Researcher: The target is a peroxiredoxin from Pseudomonadota, possibly a single domain of it: MNKKKLLIIMSNSDPAKPDGCYAPLFQATVAAALSHDVEVVFTGVSGQLAIAGTAENVEINLESHRTIYDIIKEAHSAGVTFKACNTSLEMAGKELIVELEEKVGAAYVIGEAMDENTLTFTY

The starting design is a 70-residue minibinder: SEELRQLLALLLQSAREGDDEKVERLWRILHRFMRDFGPEELEELRNSEEYREAERAVARVMRRRAERAS

Co-folded model of the target and the binder:
Amino acid sequence: MNKKKLLIIMSNSDPAKPDGCYAPLFQATVAAALSHDVEVVFTGVSGQLAIAGTAENVEINLESHRTIYDIIKEAHSAGVTFKACNTSLEMAGKELIVELEEKVGAAYVIGEAMDENTLTFTY
Amino acid sequence: SEELRQLLALLLQSAREGDDEKVERLWRILHRFMRDFGPEELEELRNSEEYREAERAVARVMRRRAERAS
């Protein structure tokens, strides 16, 4: 019997304020390391993180030059699934990061969030 | 620093459970995230008993892995 799914919806994590992007990605990585089924969905203002180039230009530590994209890559390497739910025009015609499993709509997100075996965090 | 201490606690719990793969994963993740903290916080962490205990736990895991590979 599968363990519950952790769904992390990143909607208000603005690339211009990188501290807000770090925490959900850190939590996703830890949960994946603990062998949980973890999915991060980029939506709202956080949908920008799905666009190639955005996260890699957001530094979180001037000393190490680590970026939010480095944190995304580490989460993905740990087993975190990434999807983007941004039906606005922000992603239209733009190159997306390779770590995205697929693009999804709001019906998918609500369906997953309402599943009795899903625990949801929103950011 | 709170996050790093919580990671150490999870690593040590995984070691007590004998889950070598989790110990290895948590050790790698700990060191990746340590890069995001300042040297004073890192010195305090490295000098803690919890960190030293984690080092010993990881060393035991690595010895067991090496023995299986031979």

Which site are we considering?

Modeller: A helical surface including the target's Tyr22, Phe26, Thr29, Val30, Ala33, Leu34 and Glu74, with loop residues such as Ser35, Ile60, Asn61 and Arg66. All structures and outcomes here are computed predictions, untested by experiment. The starting design has no reliable pose, so its contacts are unknown.

Researcher: Say what Phe37→Tyr, in a binder loop, does to the interaction.

Modeller: Nothing notable is predicted. The added hydroxyl leaves the pose unresolved, and the start remains the incumbent, our best design so far.

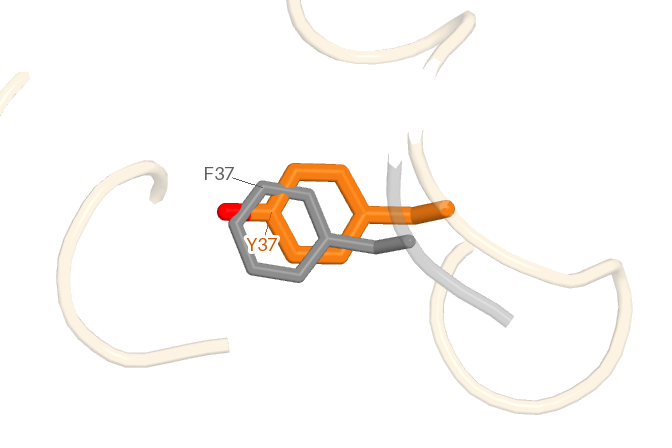
Phe37→Tyr, old side chain gray and new orange, with no target residue (blue in close-ups) near enough to draw. Dashes in these pictures mark polar contacts in a single prediction; a bond that most other predictions lack is treated as absent in the text.

Researcher: Phe33→Met, in the binder's helix 2, would impair recognition. True?

Modeller: True, as modelled, so it is dropped. Losing the ring may matter, but there are no dependable contacts to judge by.

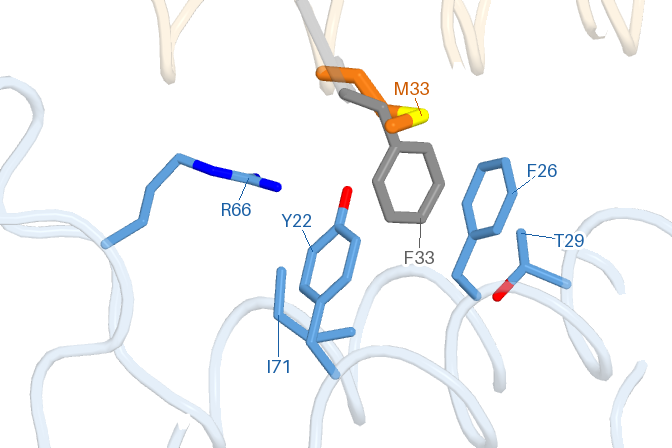
Phe33→Met beside target Tyr22, Phe26 and Thr29.

Researcher: Would Glu3→Phe/Phe33→Trp, in helices 1 and 2, mature affinity?

Modeller: No, predicted affinity stays flat. These bulky aromatics leave the binder's placement uncertain.

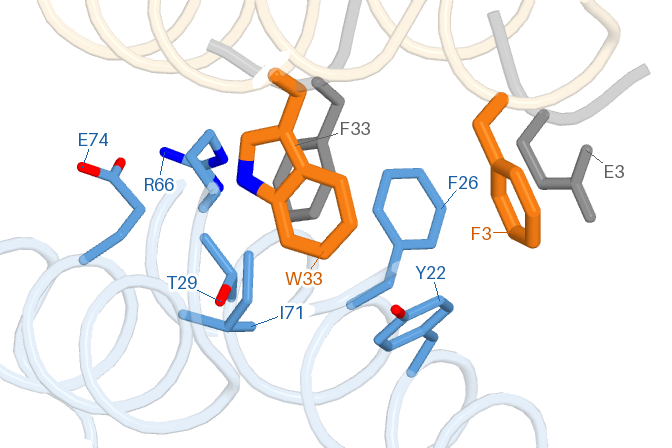
Glu3→Phe/Phe33→Trp near target Tyr22, Phe26 and Ile71.

Researcher: I'm thinking about Arg35→Leu/Arg52→Lys, in helices 2 and 4. Worth it?

Modeller: Not for binding; no change is expected, and no clear pose emerges.

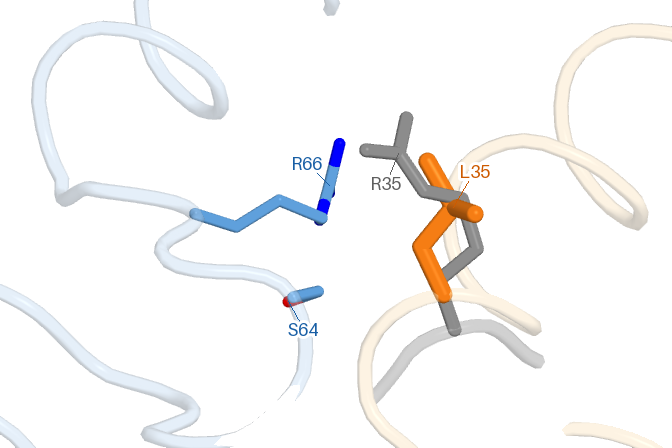
Arg35→Leu beside target Ser64 and Arg66.

Researcher: Can you tell me whether Pro39→Ser, in helix 3, damages the interface?

Modeller: No, predicted binding holds. Relaxing proline's backbone constraint settles no pose.

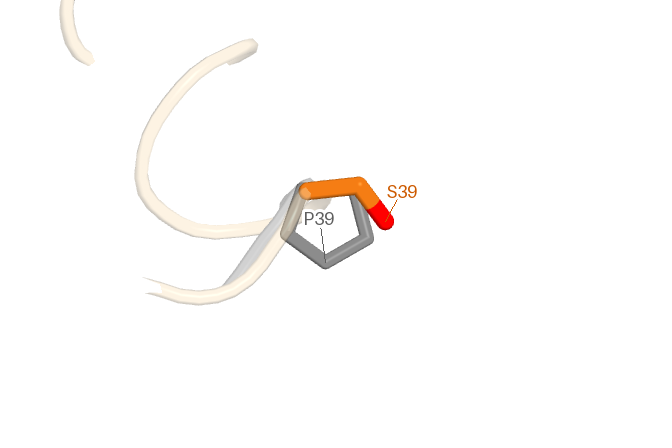
Pro39→Ser, with no target residue close enough to show.

Researcher: What does Arg35→Lys do to the interaction?

Modeller: Little, in the prediction. The charge is conserved, the pose stays uncertain, and the start is still the incumbent.

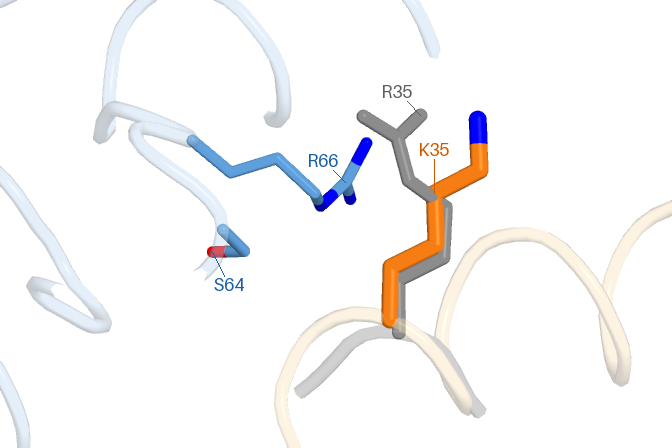
Arg35→Lys beside target Ser64 and Arg66.

Researcher: Glu3→Arg/Ser14→Lys, both in helix 1, would impair recognition. True?

Modeller: Not true; predicted recognition improves greatly, and this becomes the incumbent. A definite pose appears, with Arg3 forming a salt bridge to target Asp19 and lying against Tyr22 and Phe26, while Lys14 grazes target Leu34. Arginine plausibly suits an acidic neighbour that glutamate would repel, though this step cannot separate the two swaps.

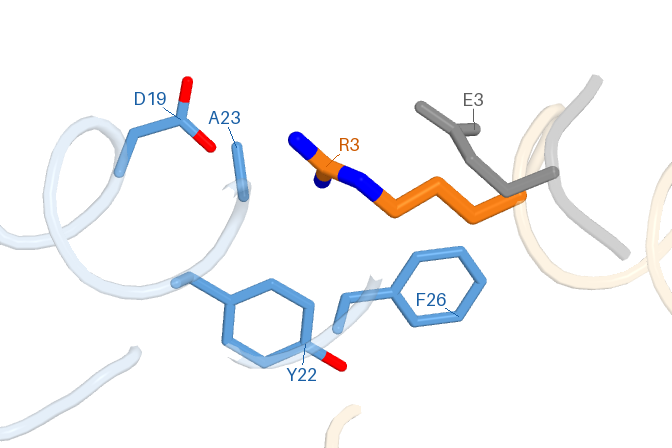
Glu3→Arg with target Asp19, Tyr22 and Phe26.

Researcher: In helix 2, Arg25 rests on target Ala33 and hydrogen-bonds to Ser35. Is Arg25→Thr affinity-maturing?

Modeller: No, it erodes predicted affinity. Threonine keeps the Ala33 contact but seems too short for the hydrogen bond, so Arg25 stays.

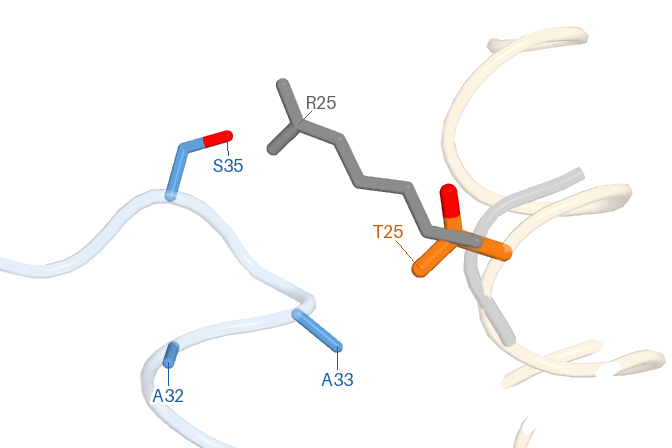
Arg25→Thr near target Ala32, Ala33 and Ser35.

Researcher: Asp36, in helix 2, nestles against target Tyr22, Ile60 and Arg66. It has a hydrogen bond to Tyr22, a backbone hydrogen bond with Asn61 and a salt bridge to Arg66. Is Asp36→Met worth it?

Modeller: Probably not; binding is predicted to fall sharply. Methionine touches target Arg66, Asp70 and Ile71 but makes none of those polar links. Elsewhere, Arg3 reaches target Ala23 and Arg32 pairs with target Glu74, apparently too little to compensate.

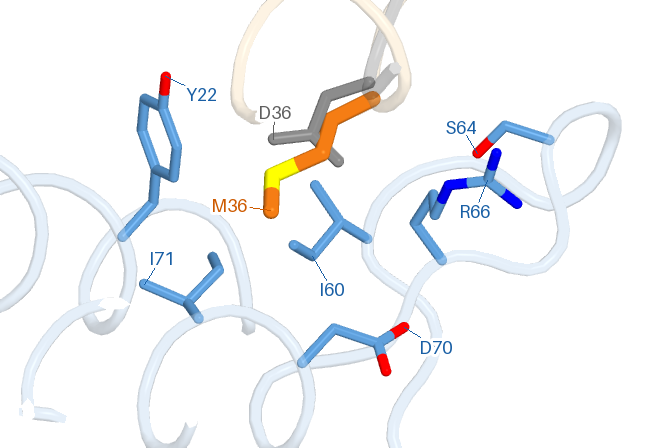
Asp36→Met among target Tyr22, Arg66, Asp70 and Ile71.

Researcher: Leu7, in helix 1, sits against target Phe26 and Val30, and Arg35 against the like-charged target Arg66. Does Leu7→Glu/Arg35→Tyr damage the interface?

Modeller: Yes, predicted binding suffers badly, and the pose becomes unreliable. A carboxylate on a hydrophobic patch is a plausible cause, but either swap could be responsible.

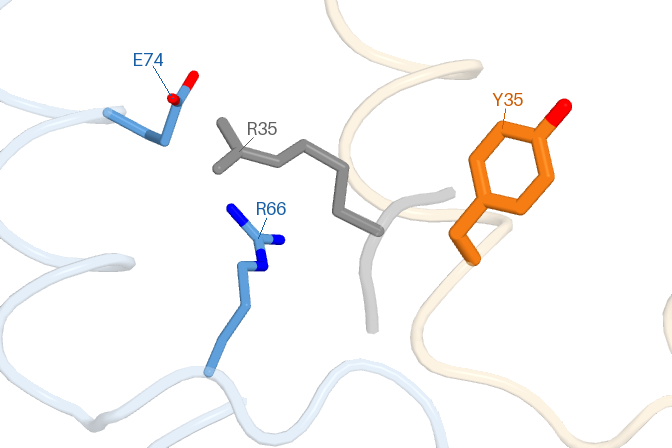
Arg35→Tyr with target Arg66 and Glu74.

Researcher: Ile29, in helix 2, touches target Thr29. Say what Ile29→Tyr does.

Modeller: Nothing notable; the modelled interaction holds, and the incumbent stays. Tyrosine reaches target Thr29, Ala33 and Ala78, and the binder's Arg3, Arg25 and Leu26 gain contacts. However, Arg32 leaves target Glu74 and Phe33 leaves target Ile71, so gains and losses may cancel.

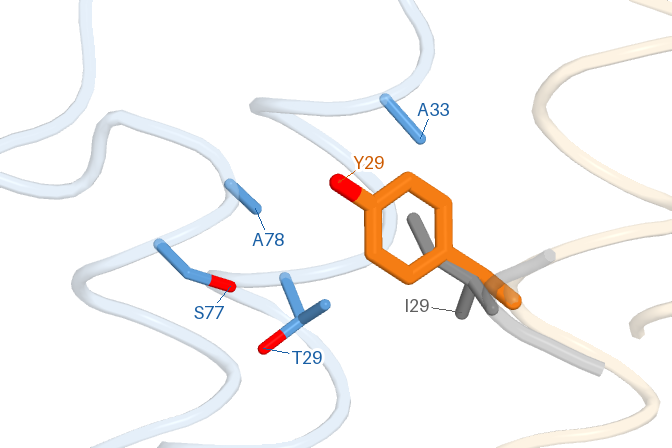
Ile29→Tyr near target Thr29, Ala33 and Ala78.

Researcher: Arg32, in helix 2, touches target Glu74 and has a backbone hydrogen bond with Arg66. Arg32→Asn would impair recognition. True?

Modeller: Not true; recognition is predicted to improve, giving a new incumbent. Asparagine keeps both interactions, while Phe33 loses touch with target Ile71. The contacts don't explain the gain, though less positive charge near target Arg66 might help.

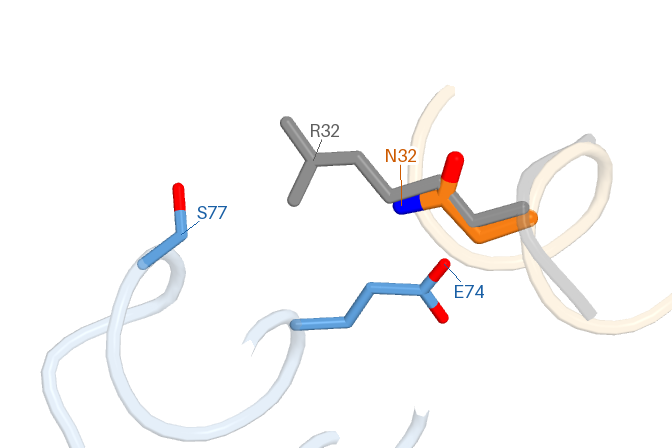
Arg32→Asn beside target Glu74 and Ser77.

Researcher: Ile29 now lies against target Thr29 and Val30. Would Ile29→Lys mature affinity?

Modeller: No, computed affinity drops steeply, and no trustworthy pose remains. Since tyrosine is tolerated here, burying a charge is a likelier problem than size.

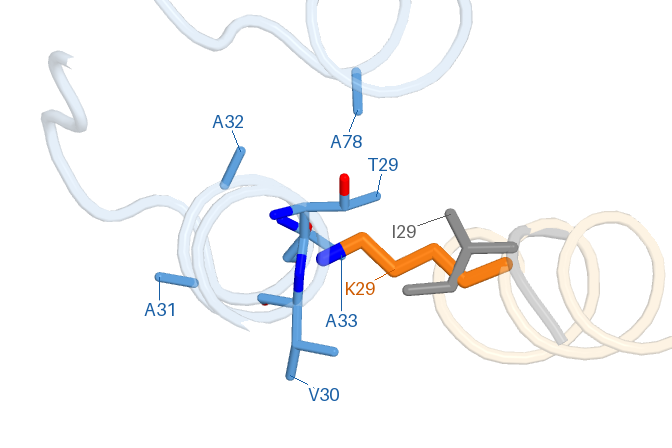
Ile29→Lys laid onto the earlier pose, near target Thr29, Val30 and Ala33.

Researcher: Arg25 still meets target Ala33 and Ser35, while Phe33 covers target Tyr22, Phe26 and Thr29. I'm thinking about Arg25→Tyr/Phe33→Arg. Worth it?

Modeller: Probably not; a large loss is predicted, with no settled pose. The pair may both forfeit the Ser35 hydrogen bond and disrupt aromatic packing, but the blame can't be divided.

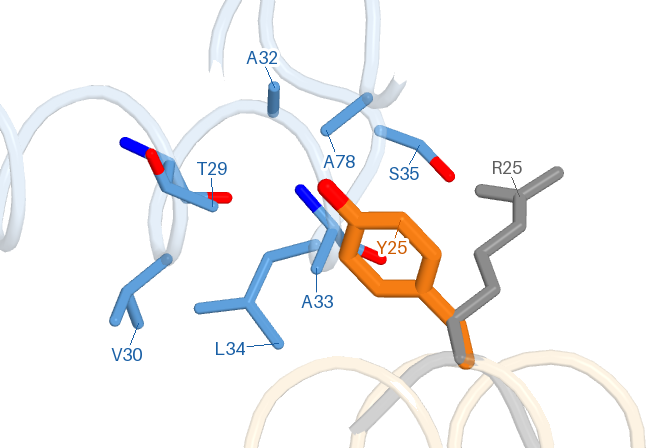
Arg25→Tyr laid onto the earlier pose, near target Ala33, Leu34 and Ser35.

Researcher: Leu7 contacts target Phe26 and Val30, and Asn32 contacts target Arg66 and Glu74. Does Leu7→Ala/Asn32→Pro damage the interface?

Modeller: Yes, binding is expected to suffer greatly. Alanine only brushes Phe26, while proline keeps asparagine's contacts, and the binder's Arg25, Ile29 and Phe33 add others. Lost hydrophobic bulk, proline straining the helix, or both could outweigh those additions.

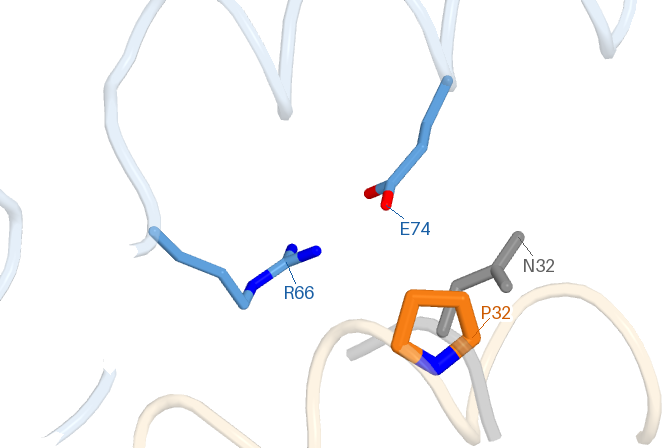
Asn32→Pro with target Arg66 and Glu74.

Researcher: Arg35 lies against target Arg66 and now has a salt bridge to Glu74. What does Arg35→Tyr alone do?

Modeller: It greatly loosens the predicted interaction. Tyrosine still touches Arg66, but the bridge is gone, and Ile29 trades target Val30 for Ala33. Pairing with Glu74 apparently outweighs repulsion between the arginines. This swap may also have contributed to the loss alongside Leu7→Glu.

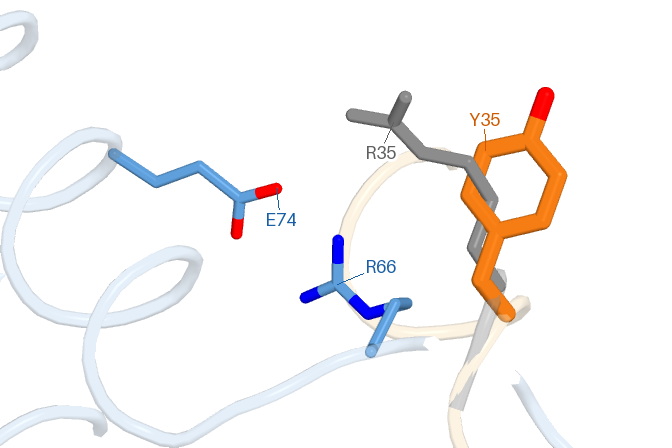
Arg35→Tyr beside target Arg66 and Glu74.

Researcher: Asp36 retains its network with target Tyr22, Ile60, Asn61 and Arg66. Would Asp36→Pro count as affinity-maturing?

Modeller: No, it severely erodes predicted affinity and leaves the pose undefined. Proline may distort the helix, but like methionine it lacks the carboxylate, the likely common cause.

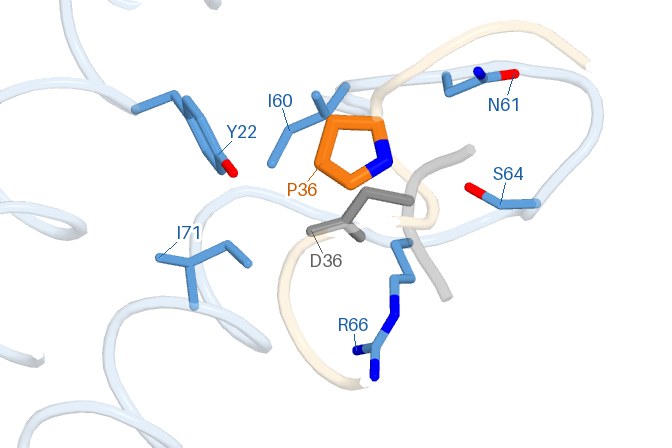
Asp36→Pro laid onto the earlier pose, among target Tyr22, Ile60, Asn61 and Arg66.

Researcher: Arg3 bridges to target Asp19 and leans on Tyr22 and Phe26. Is Arg3→Gln worthwhile?

Modeller: Probably not; binding is predicted to fall. Glutamine keeps only Phe26, and Arg35 loses its bridge to target Glu74. This suggests that arginine's charge and reach both help at position 3.

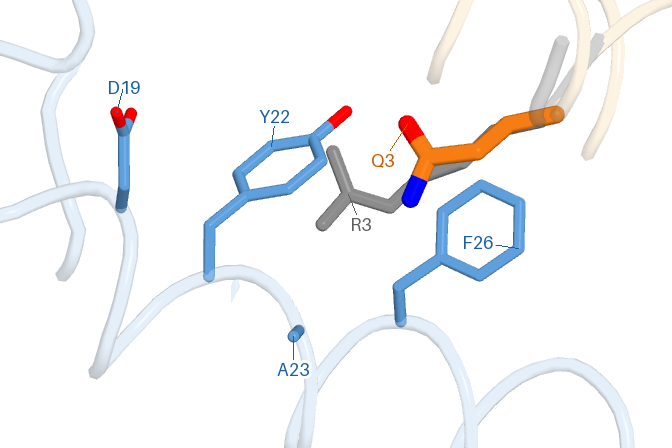
Arg3→Gln near target Asp19, Tyr22 and Phe26.

Researcher: The binder's loop residue Phe37 now just skims target Tyr22. Can you tell me whether Phe37→Tyr damages this interface?

Modeller: No, it benefits predicted binding and is kept. Tyrosine has no persistent target contact, so the contacts offer no explanation. The same swap is neutral in the starting design, showing that an effect can depend on the surrounding sequence.

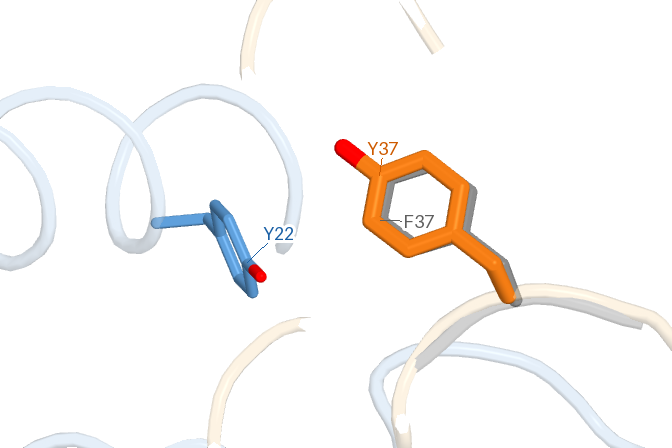
Phe37→Tyr beside target Tyr22.

Researcher: Which design is best overall?

Modeller: The one carrying Glu3→Arg/Ser14→Lys/Arg32→Asn/Phe37→Tyr, with a confidently modelled interface and far better predicted binding than the start: SERLRQLLALLLQKAREGDDEKVERLWRILHNFMRDYGPEELEELRNSEEYREAERAVARVMRRRAERAS

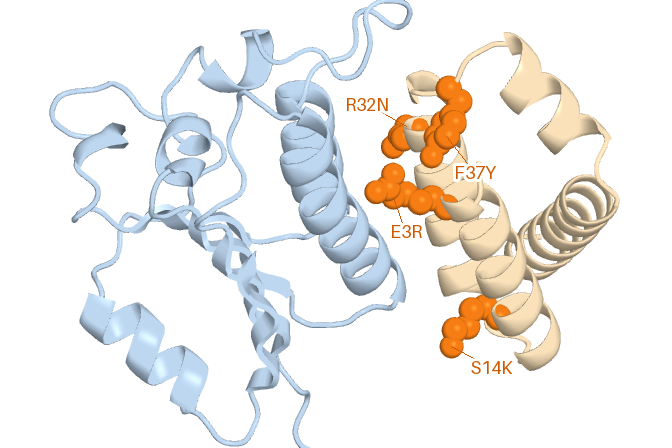
The final complex, target pale blue and binder pale orange, with side chains that differ from the start as orange spheres.

Researcher: What does this target want from a binder?

Modeller: The predictions favor a hydrophobic centre with charged partners around it. The binder's Leu7, Ile29 and Phe33 cover target Tyr22, Phe26, Thr29 and Val30. Sizeable uncharged side chains suit these positions, though the evidence for 7 and 33 comes partly from paired swaps. The binder's Leu10, Lys14 and Lys22 gather around target Leu34.

Around that centre, the predictions favor aspartate at 36 for target Tyr22 and Arg66, arginine at 35 for Glu74, and arginine at 25 for Ser35. Arginine at 3 lies against the target's aromatic rings, although its Asp19 bridge is absent from the final model. Asparagine at 32 and tyrosine at 37 help for unclear reasons.

They argue against putting charge in the centre, shortening the contacting arginines at 3 and 25, removing the salt bridges at 35 and 36, or placing proline in helix 2.